Designing a nanobody against a glutaredoxin domain-containing protein

A loop aspartate on the target, a glutaredoxin domain-containing protein, offers a binder both its charge and its backbone. In the starting model, a nanobody engages it through a salt bridge and a main-chain hydrogen bond.

Target sequence: MADIPIVYTLTVCPACDALRAAWKREGIEYEERRVDQSQDTLDEALDYADTVPIIIHPDGKVEVGFKGMTG

Starting nanobody: QVQLVESGGGLVQAEGSLRLSCLVSGDISIFNLAGWYRQAPGKQREFVARITFDDSTDYADSVRGRFTISKDNSKKTLYLQMGSLQPEDTAVYYCRLLEYRLYWGQGTQVTVSS

A model of the two together, with the target as the first chain:
Amino acid sequence: MADIPIVYTLTVCPACDALRAAWKREGIEYEERRVDQSQDTLDEALDYADTVPIIIHPDGKVEVGFKGMTG
Amino acid sequence: QVQLVESGGGLVQAEGSLRLSCLVSGDISIFNLAGWYRQAPGKQREFVARITFDDSTDYADSVRGRFTISKDNSKKTLYLQMGSLQPEDTAVYYCRLLEYRLYWGQGTQVTVSS
Repeated sequence: MADIPIVYTLTVCPACDALRAAWKREGIEYEERRVDQSQDTLDEALDYADTVPIIIHPDGKVEVGFKGMTG
Repeated sequence: QVQLVESGGGLVQAEGSLRLSCLVSGDISIFNLAGWYRQAPGKQREFVARITFDDSTDYADSVRGRFTISKDNSKKTLYLQMGSLQPEDTAVYYCRLLEYRLYWGQGTQVTVSS
């Protein structure tokens, strides 16, 4: 199966909401991992950064934030 | 600036109880994802309990049924009620808040004697 981006988010997160809205509009498929729903997910995310959203691209590139915003 | 200050630690006999408090100061809007962690001497810091903005909770298996996390948004305070304490619970306890970024408290010592 082809890889898609993985995005670590919080449920209450304006920056995450902006990403969700933009990528839905653009038809971009991604796997959302909400850090407030699982301690294991939170631990995974915190290995990358201390804020959200965190985007893990299929090529391995890591972006922290969305359009310069976090939280 | 956001600051987290723990209190309520101390020395307690096995099977005893303690209530920890974490006072959050600074400009925050809600407790989005808050939790308690602990670090025993010579061990890595470990997850204890967490509570989310909608009051959903989760606990480490080692404390489930004995500890209760809660919060009071109006007082900007996070709580950990610890019951049936055992010597293995001896650690420095830290509160943690993930709002728009990660914040840690300085810790409060809990010592459980047999």

All structures and binding effects here come from computation, and only experiments could confirm them. Residues are numbered sequentially along each chain, without an antibody numbering scheme. Each mutant is made from, and compared with, the working design, meaning the best nanobody so far.

1. What does Phe53Ser do to a CDR2 ring that rests on target Thr11 and Val12? The replacement is computed to be unfavorable. The mutant has no reliable pose, but serine is probably too small and polar to cover this patch.

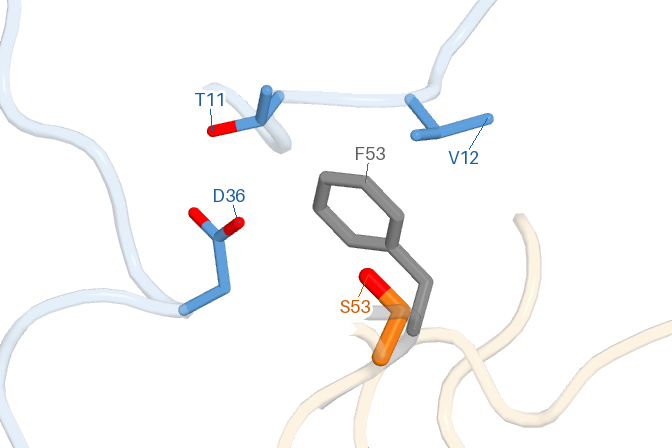
Phe53Ser, with the old side chain in gray, the new one in orange, and target Thr11, Val12 and Asp36 in blue. In every panel, a dashed line is a polar contact in that particular model; a bond that most other predictions lack is treated as absent in the text.

2. In CDR3, Leu102 lies against target Leu46 and Asp50, and its backbone hydrogen-bonds to that of Asp50. How does Leu102Tyr fare? The modelled interaction gets much weaker. No dependable arrangement emerges; the larger ring may crowd the site and disturb the backbone pairing.

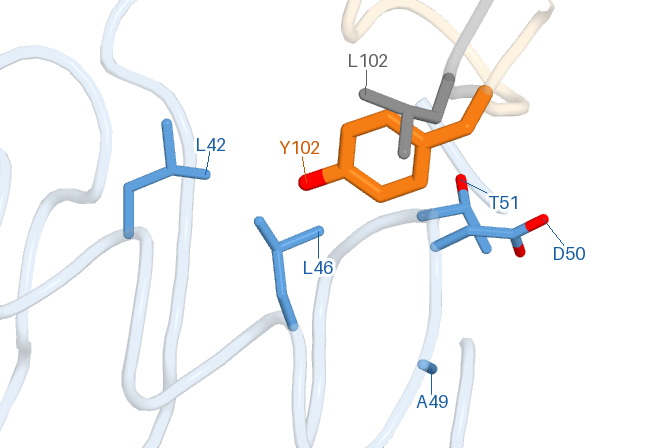
Leu102Tyr beside target Leu42, Leu46, Ala49, Asp50 and Thr51.

3. Ser56 in CDR2 has no lasting contact with the target. Does Ser56Arg matter? It is computed to be favorable and joins the working design. The arginine grazes target Asp36 and Gln37, while binder Arg50 gains a hydrogen bond to the backbone of target Ser38. Positive charge near the aspartate plausibly helps.

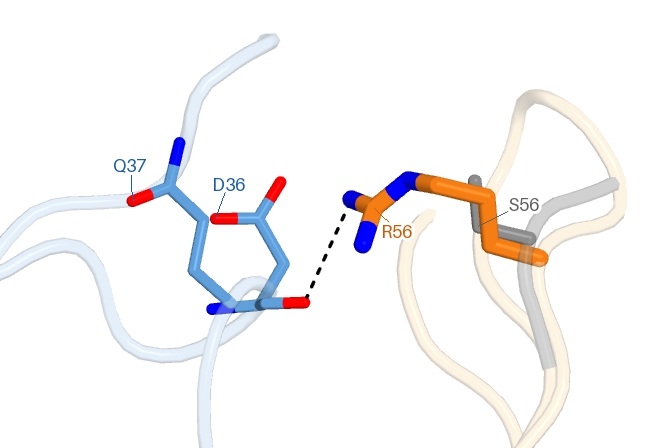
Ser56Arg with target Asp36 and Gln37.

4. Arg50 in CDR2 now hydrogen-bonds to target Gln39 and the backbone of Val35, Asp36 and Ser38, while leaning on Asp36 and Gln39. What follows from Arg50Lys? It is computed to be strongly unfavorable, and the pose becomes uncertain. Lysine keeps the charge, so arginine's flat guanidinium group, with its spread of hydrogen-bond donors, is probably what counts.

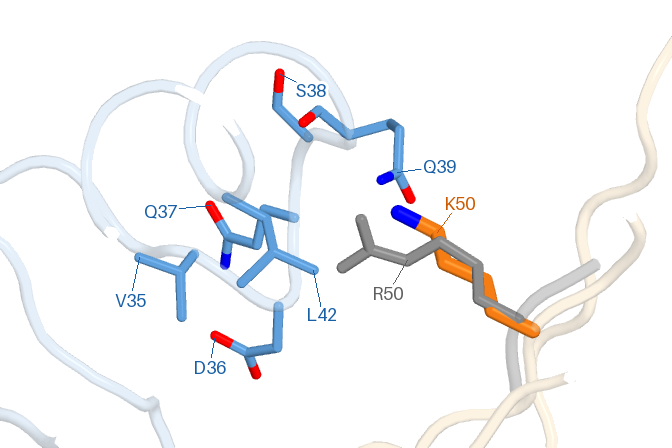
Arg50Lys among target Val35, Asp36, Gln37, Ser38, Gln39 and Leu42.

5. What if Arg50Thr puts a short polar residue into that same hydrogen-bond network? The modelled interaction becomes far weaker. Threonine only brushes target Gln39 and seems too short to reach the backbone that arginine holds.

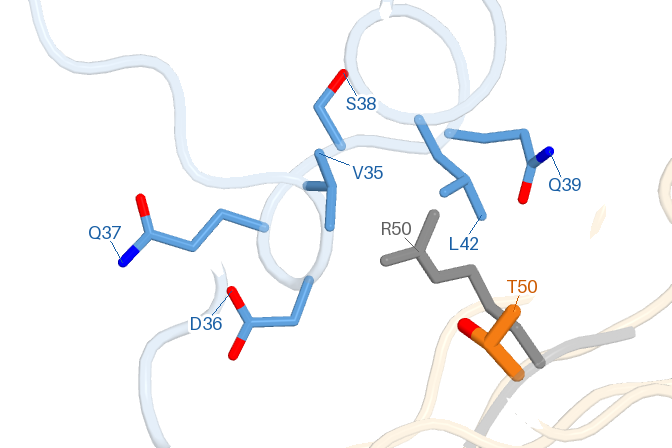
Arg50Thr with target Val35, Asp36, Gln37, Ser38, Gln39 and Leu42.

6. How does Leu102His affect the spot where leucine meets target Leu46 and Asp50? The computed effect is very unfavorable, with no trustworthy placement of the nanobody. A flat, polar imidazole is likely a poor partner for the target's leucine.

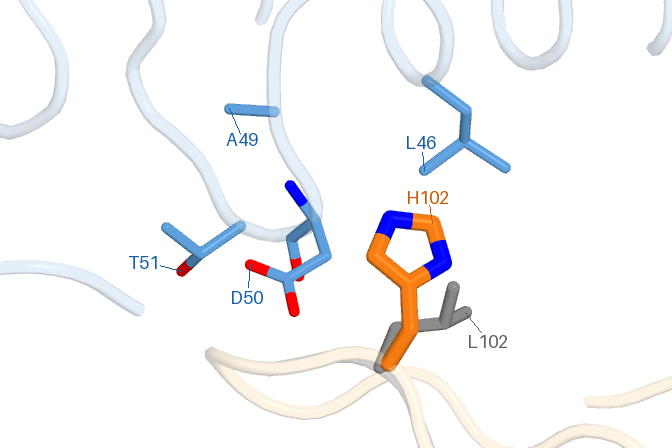
Leu102His laid onto the earlier design's pose, with target Leu46, Ala49, Asp50 and Thr51.

7. Phe53Leu offers target Thr11 and Val12 an aliphatic side chain in place of the ring they touch. What results? The modelled interaction gets weaker. Leucine keeps Val12 but loses Thr11, and binder Ile30 also comes away from Val12. Hydrophobicity alone appears insufficient without the breadth of the ring.

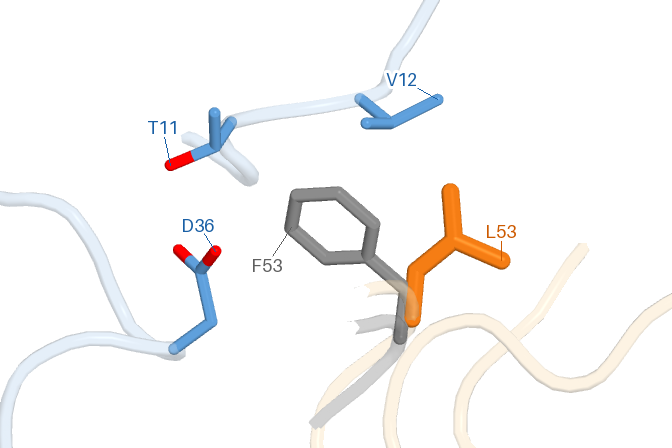
Phe53Leu near target Thr11, Val12 and Asp36.

8. Leu98 in CDR3 contacts target Leu10. What is the effect of Leu98Val? It is computed to be highly unfavorable. The complex cannot be placed with confidence, though the shorter valine may simply fail to reach Leu10.

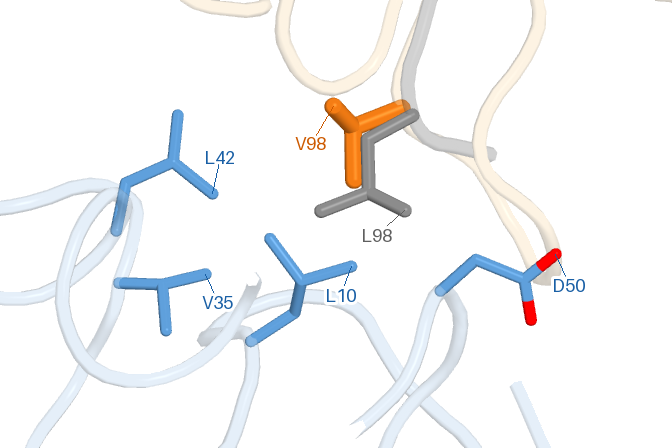
Leu98Val with target Leu10, Val35, Leu42 and Asp50.

9. What happens when Leu98Tyr enlarges the side chain facing target Leu10? The modelled interaction weakens. Tyrosine touches target Leu10, Val35, Leu42, Asp50 and Thr51, and binder Tyr100 picks up target Cys13, Pro14 and Gly71. However, binder Leu33 loses target Val35 and Leu42. Displacing a neighbor or burying a hydroxyl may cost more than the added contacts return.

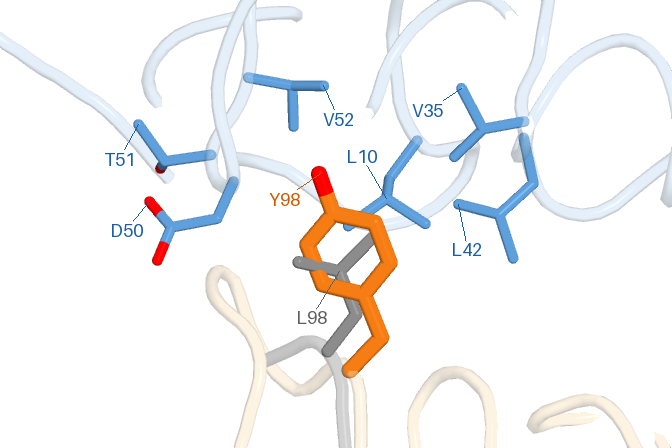
Leu98Tyr among target Leu10, Val35, Leu42, Asp50, Thr51 and Val52.

10. Leu102Arg brings positive charge to the position touching target Leu46 and Asp50. Which way does the prediction move? The replacement is computed to be strongly unfavorable, leaving the binding geometry unresolved. Any attraction to Asp50 apparently fails to make up for leucine's nonpolar fit.

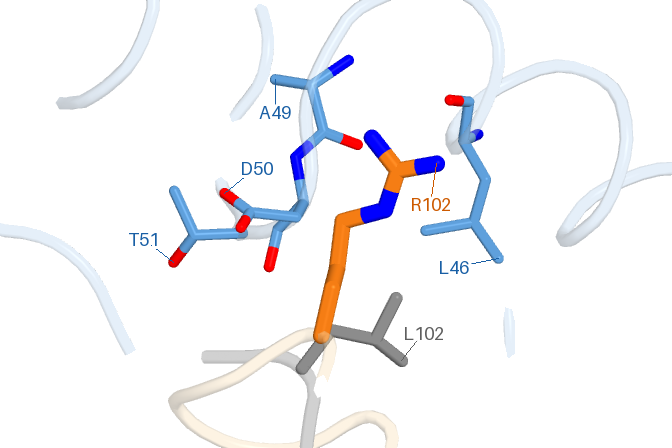
Leu102Arg overlaid on the earlier design's pose, with target Leu46, Ala49, Asp50 and Thr51.

11. What if Leu102Gly removes the side chain from target Leu46 and Asp50 altogether? The modelled interaction is much weaker, and no pose is convincing. Glycine could in principle keep the backbone hydrogen bond, which suggests that the side chain's packing matters in itself.

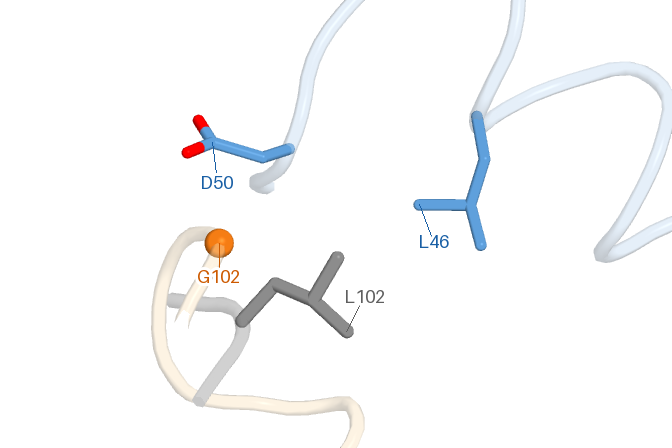
Leu102Gly placed on the earlier design's pose, with target Leu46 and Asp50.

12. Ile30 in CDR1 sits against target Val12. How does Ile30Gly compare? It is computed to be unfavorable. Glycine makes no persistent contact with the target, and its flexibility may also loosen the loop.

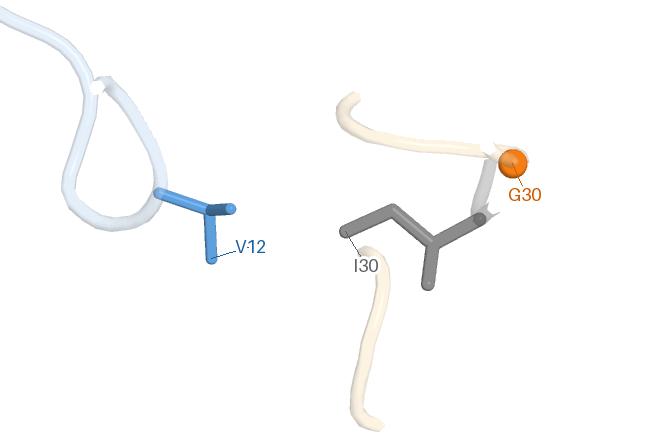
Ile30Gly beside target Val12.

13. Leu33 in CDR1 nestles among target Leu10, Val35, Asp36 and Leu42. What comes of Leu33Tyr? The modelled interaction gets far weaker. With no reliable structure to inspect, the likeliest reading is that tyrosine overfills this mostly nonpolar hollow.

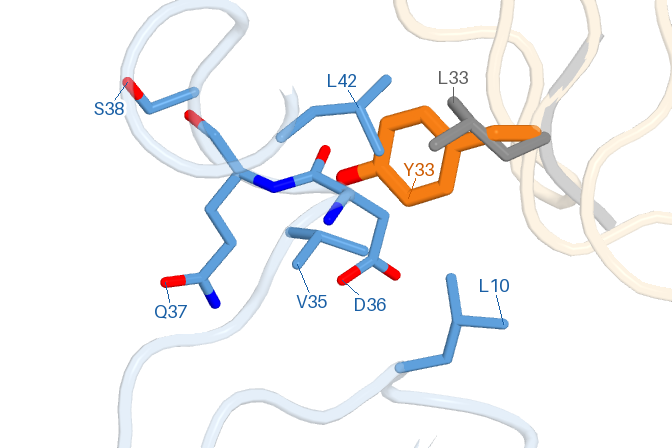
Leu33Tyr laid onto the earlier design's pose, with target Leu10, Val35, Asp36, Gln37, Ser38 and Leu42.

14. Arg96 in CDR3 skims target Gln39, Leu42 and Leu46. What does Arg96Ala change? The modelled interaction gets stronger, and the working design becomes Ser56Arg/Arg96Ala. Alanine has no consistent target contact, and binder Leu33 loses target Leu42. The benefit may come from removing a bulky, charged group from beside the target's leucines.

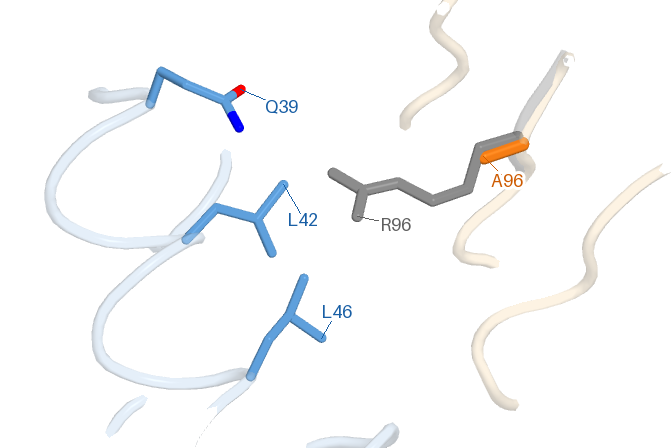
Arg96Ala with target Gln39, Leu42 and Leu46.

15. How does Leu98Phe fare where leucine touches target Leu10? The modelled interaction is essentially unchanged, so leucine stays. Phenylalanine reaches target Leu10, Val35, Leu42, Asp50, Thr51 and Val52, while packing against Asp50 passes from binder Leu102 to Arg101. The ring seems to be accommodated, but its wider contact brings no predicted gain.

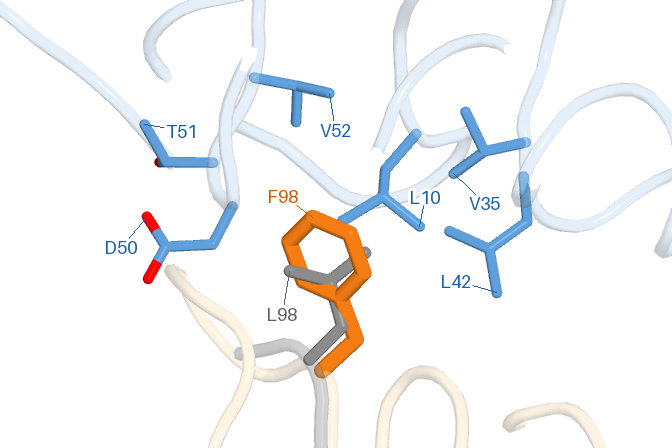
Leu98Phe among target Leu10, Val35, Leu42, Asp50, Thr51 and Val52.

16. Binder Arg50 currently hydrogen-bonds to target Gln39 and the backbone of Val35 and Asp36, and lies along Asp36, Ser38 and Gln39. What does Arg50Tyr do? It is computed to be very unfavorable, and the nanobody's placement is in doubt. A rigid phenol probably cannot reproduce arginine's hydrogen bonding.

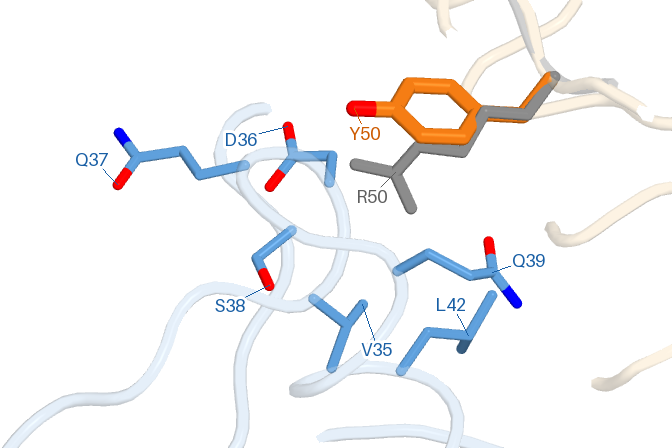
Arg50Tyr overlaid on the earlier design's pose, with target Val35, Asp36, Gln37, Ser38, Gln39 and Leu42.

17. Phe31 in CDR1 makes no regular contact with the target. What is the effect of Phe31Leu? The modelled interaction strengthens, and the replacement enters the working design. Leucine makes no regular contact either, while binder Ile30 and Asn32 lose their packing against target Val12 and Leu10, respectively. The contacts do not explain this result.

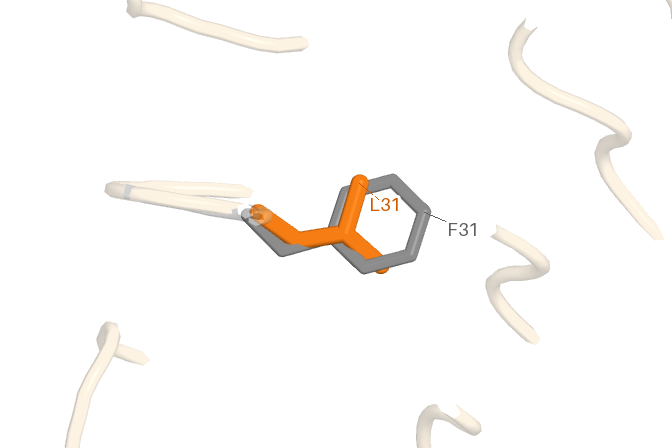
Phe31Leu, with no target residue close enough to draw.

18. What happens when Leu102Ser sets a small hydroxyl-bearing residue where leucine meets target Leu46 and Asp50? The computed effect is strongly unfavorable, and the mutant settles into no clear pose. Serine presumably lacks the nonpolar surface to cover Leu46.

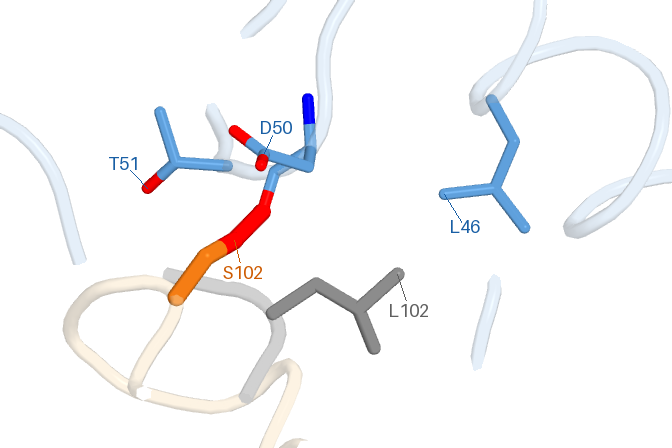
Leu102Ser near target Leu46, Asp50 and Thr51.

The best design overall is Phe31Leu/Ser56Arg/Arg96Ala. Its modelled interaction is much stronger than that of the starting nanobody, and its interface is predicted with confidence.

Final nanobody: QVQLVESGGGLVQAEGSLRLSCLVSGDISILNLAGWYRQAPGKQREFVARITFDDRTDYADSVRGRFTISKDNSKKTLYLQMGSLQPEDTAVYYCALLEYRLYWGQGTQVTVSS

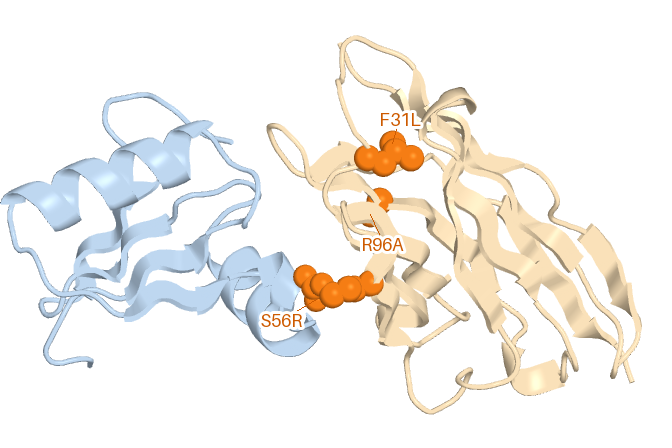
The whole final complex, with the target in pale blue, the binder in pale orange, and side chains that differ from the start as orange spheres.

Against this target, the predictions favor a binder built around Arg50 and a group of leucines. Arg50 hydrogen-bonds to target Gln39 and the nearby backbone, and lysine, threonine and tyrosine are all poor substitutes. Binder Leu102 fits against target Leu46 and Asp50, where the aromatic, charged and tiny alternatives tried all fare much worse. Binder Leu33 and Leu98 cover target Leu10; tyrosine is disfavored at both, and position 98 tolerates phenylalanine but not valine. Position 53 prefers phenylalanine over target Thr11 and Val12, and glycine is disfavored at position 30.

The final model also keeps binder Asn32 on target Val12, binder Tyr37 and Phe47 on target Gln39, binder Tyr100 on target Thr51, and the salt bridge from binder Arg101 to target Asp50, though no mutant tests these. The predicted gains lie around the margins of the interface: arginine at 56 near target Asp36, alanine in place of arginine at 96, and leucine at 31, with the central side chains left intact.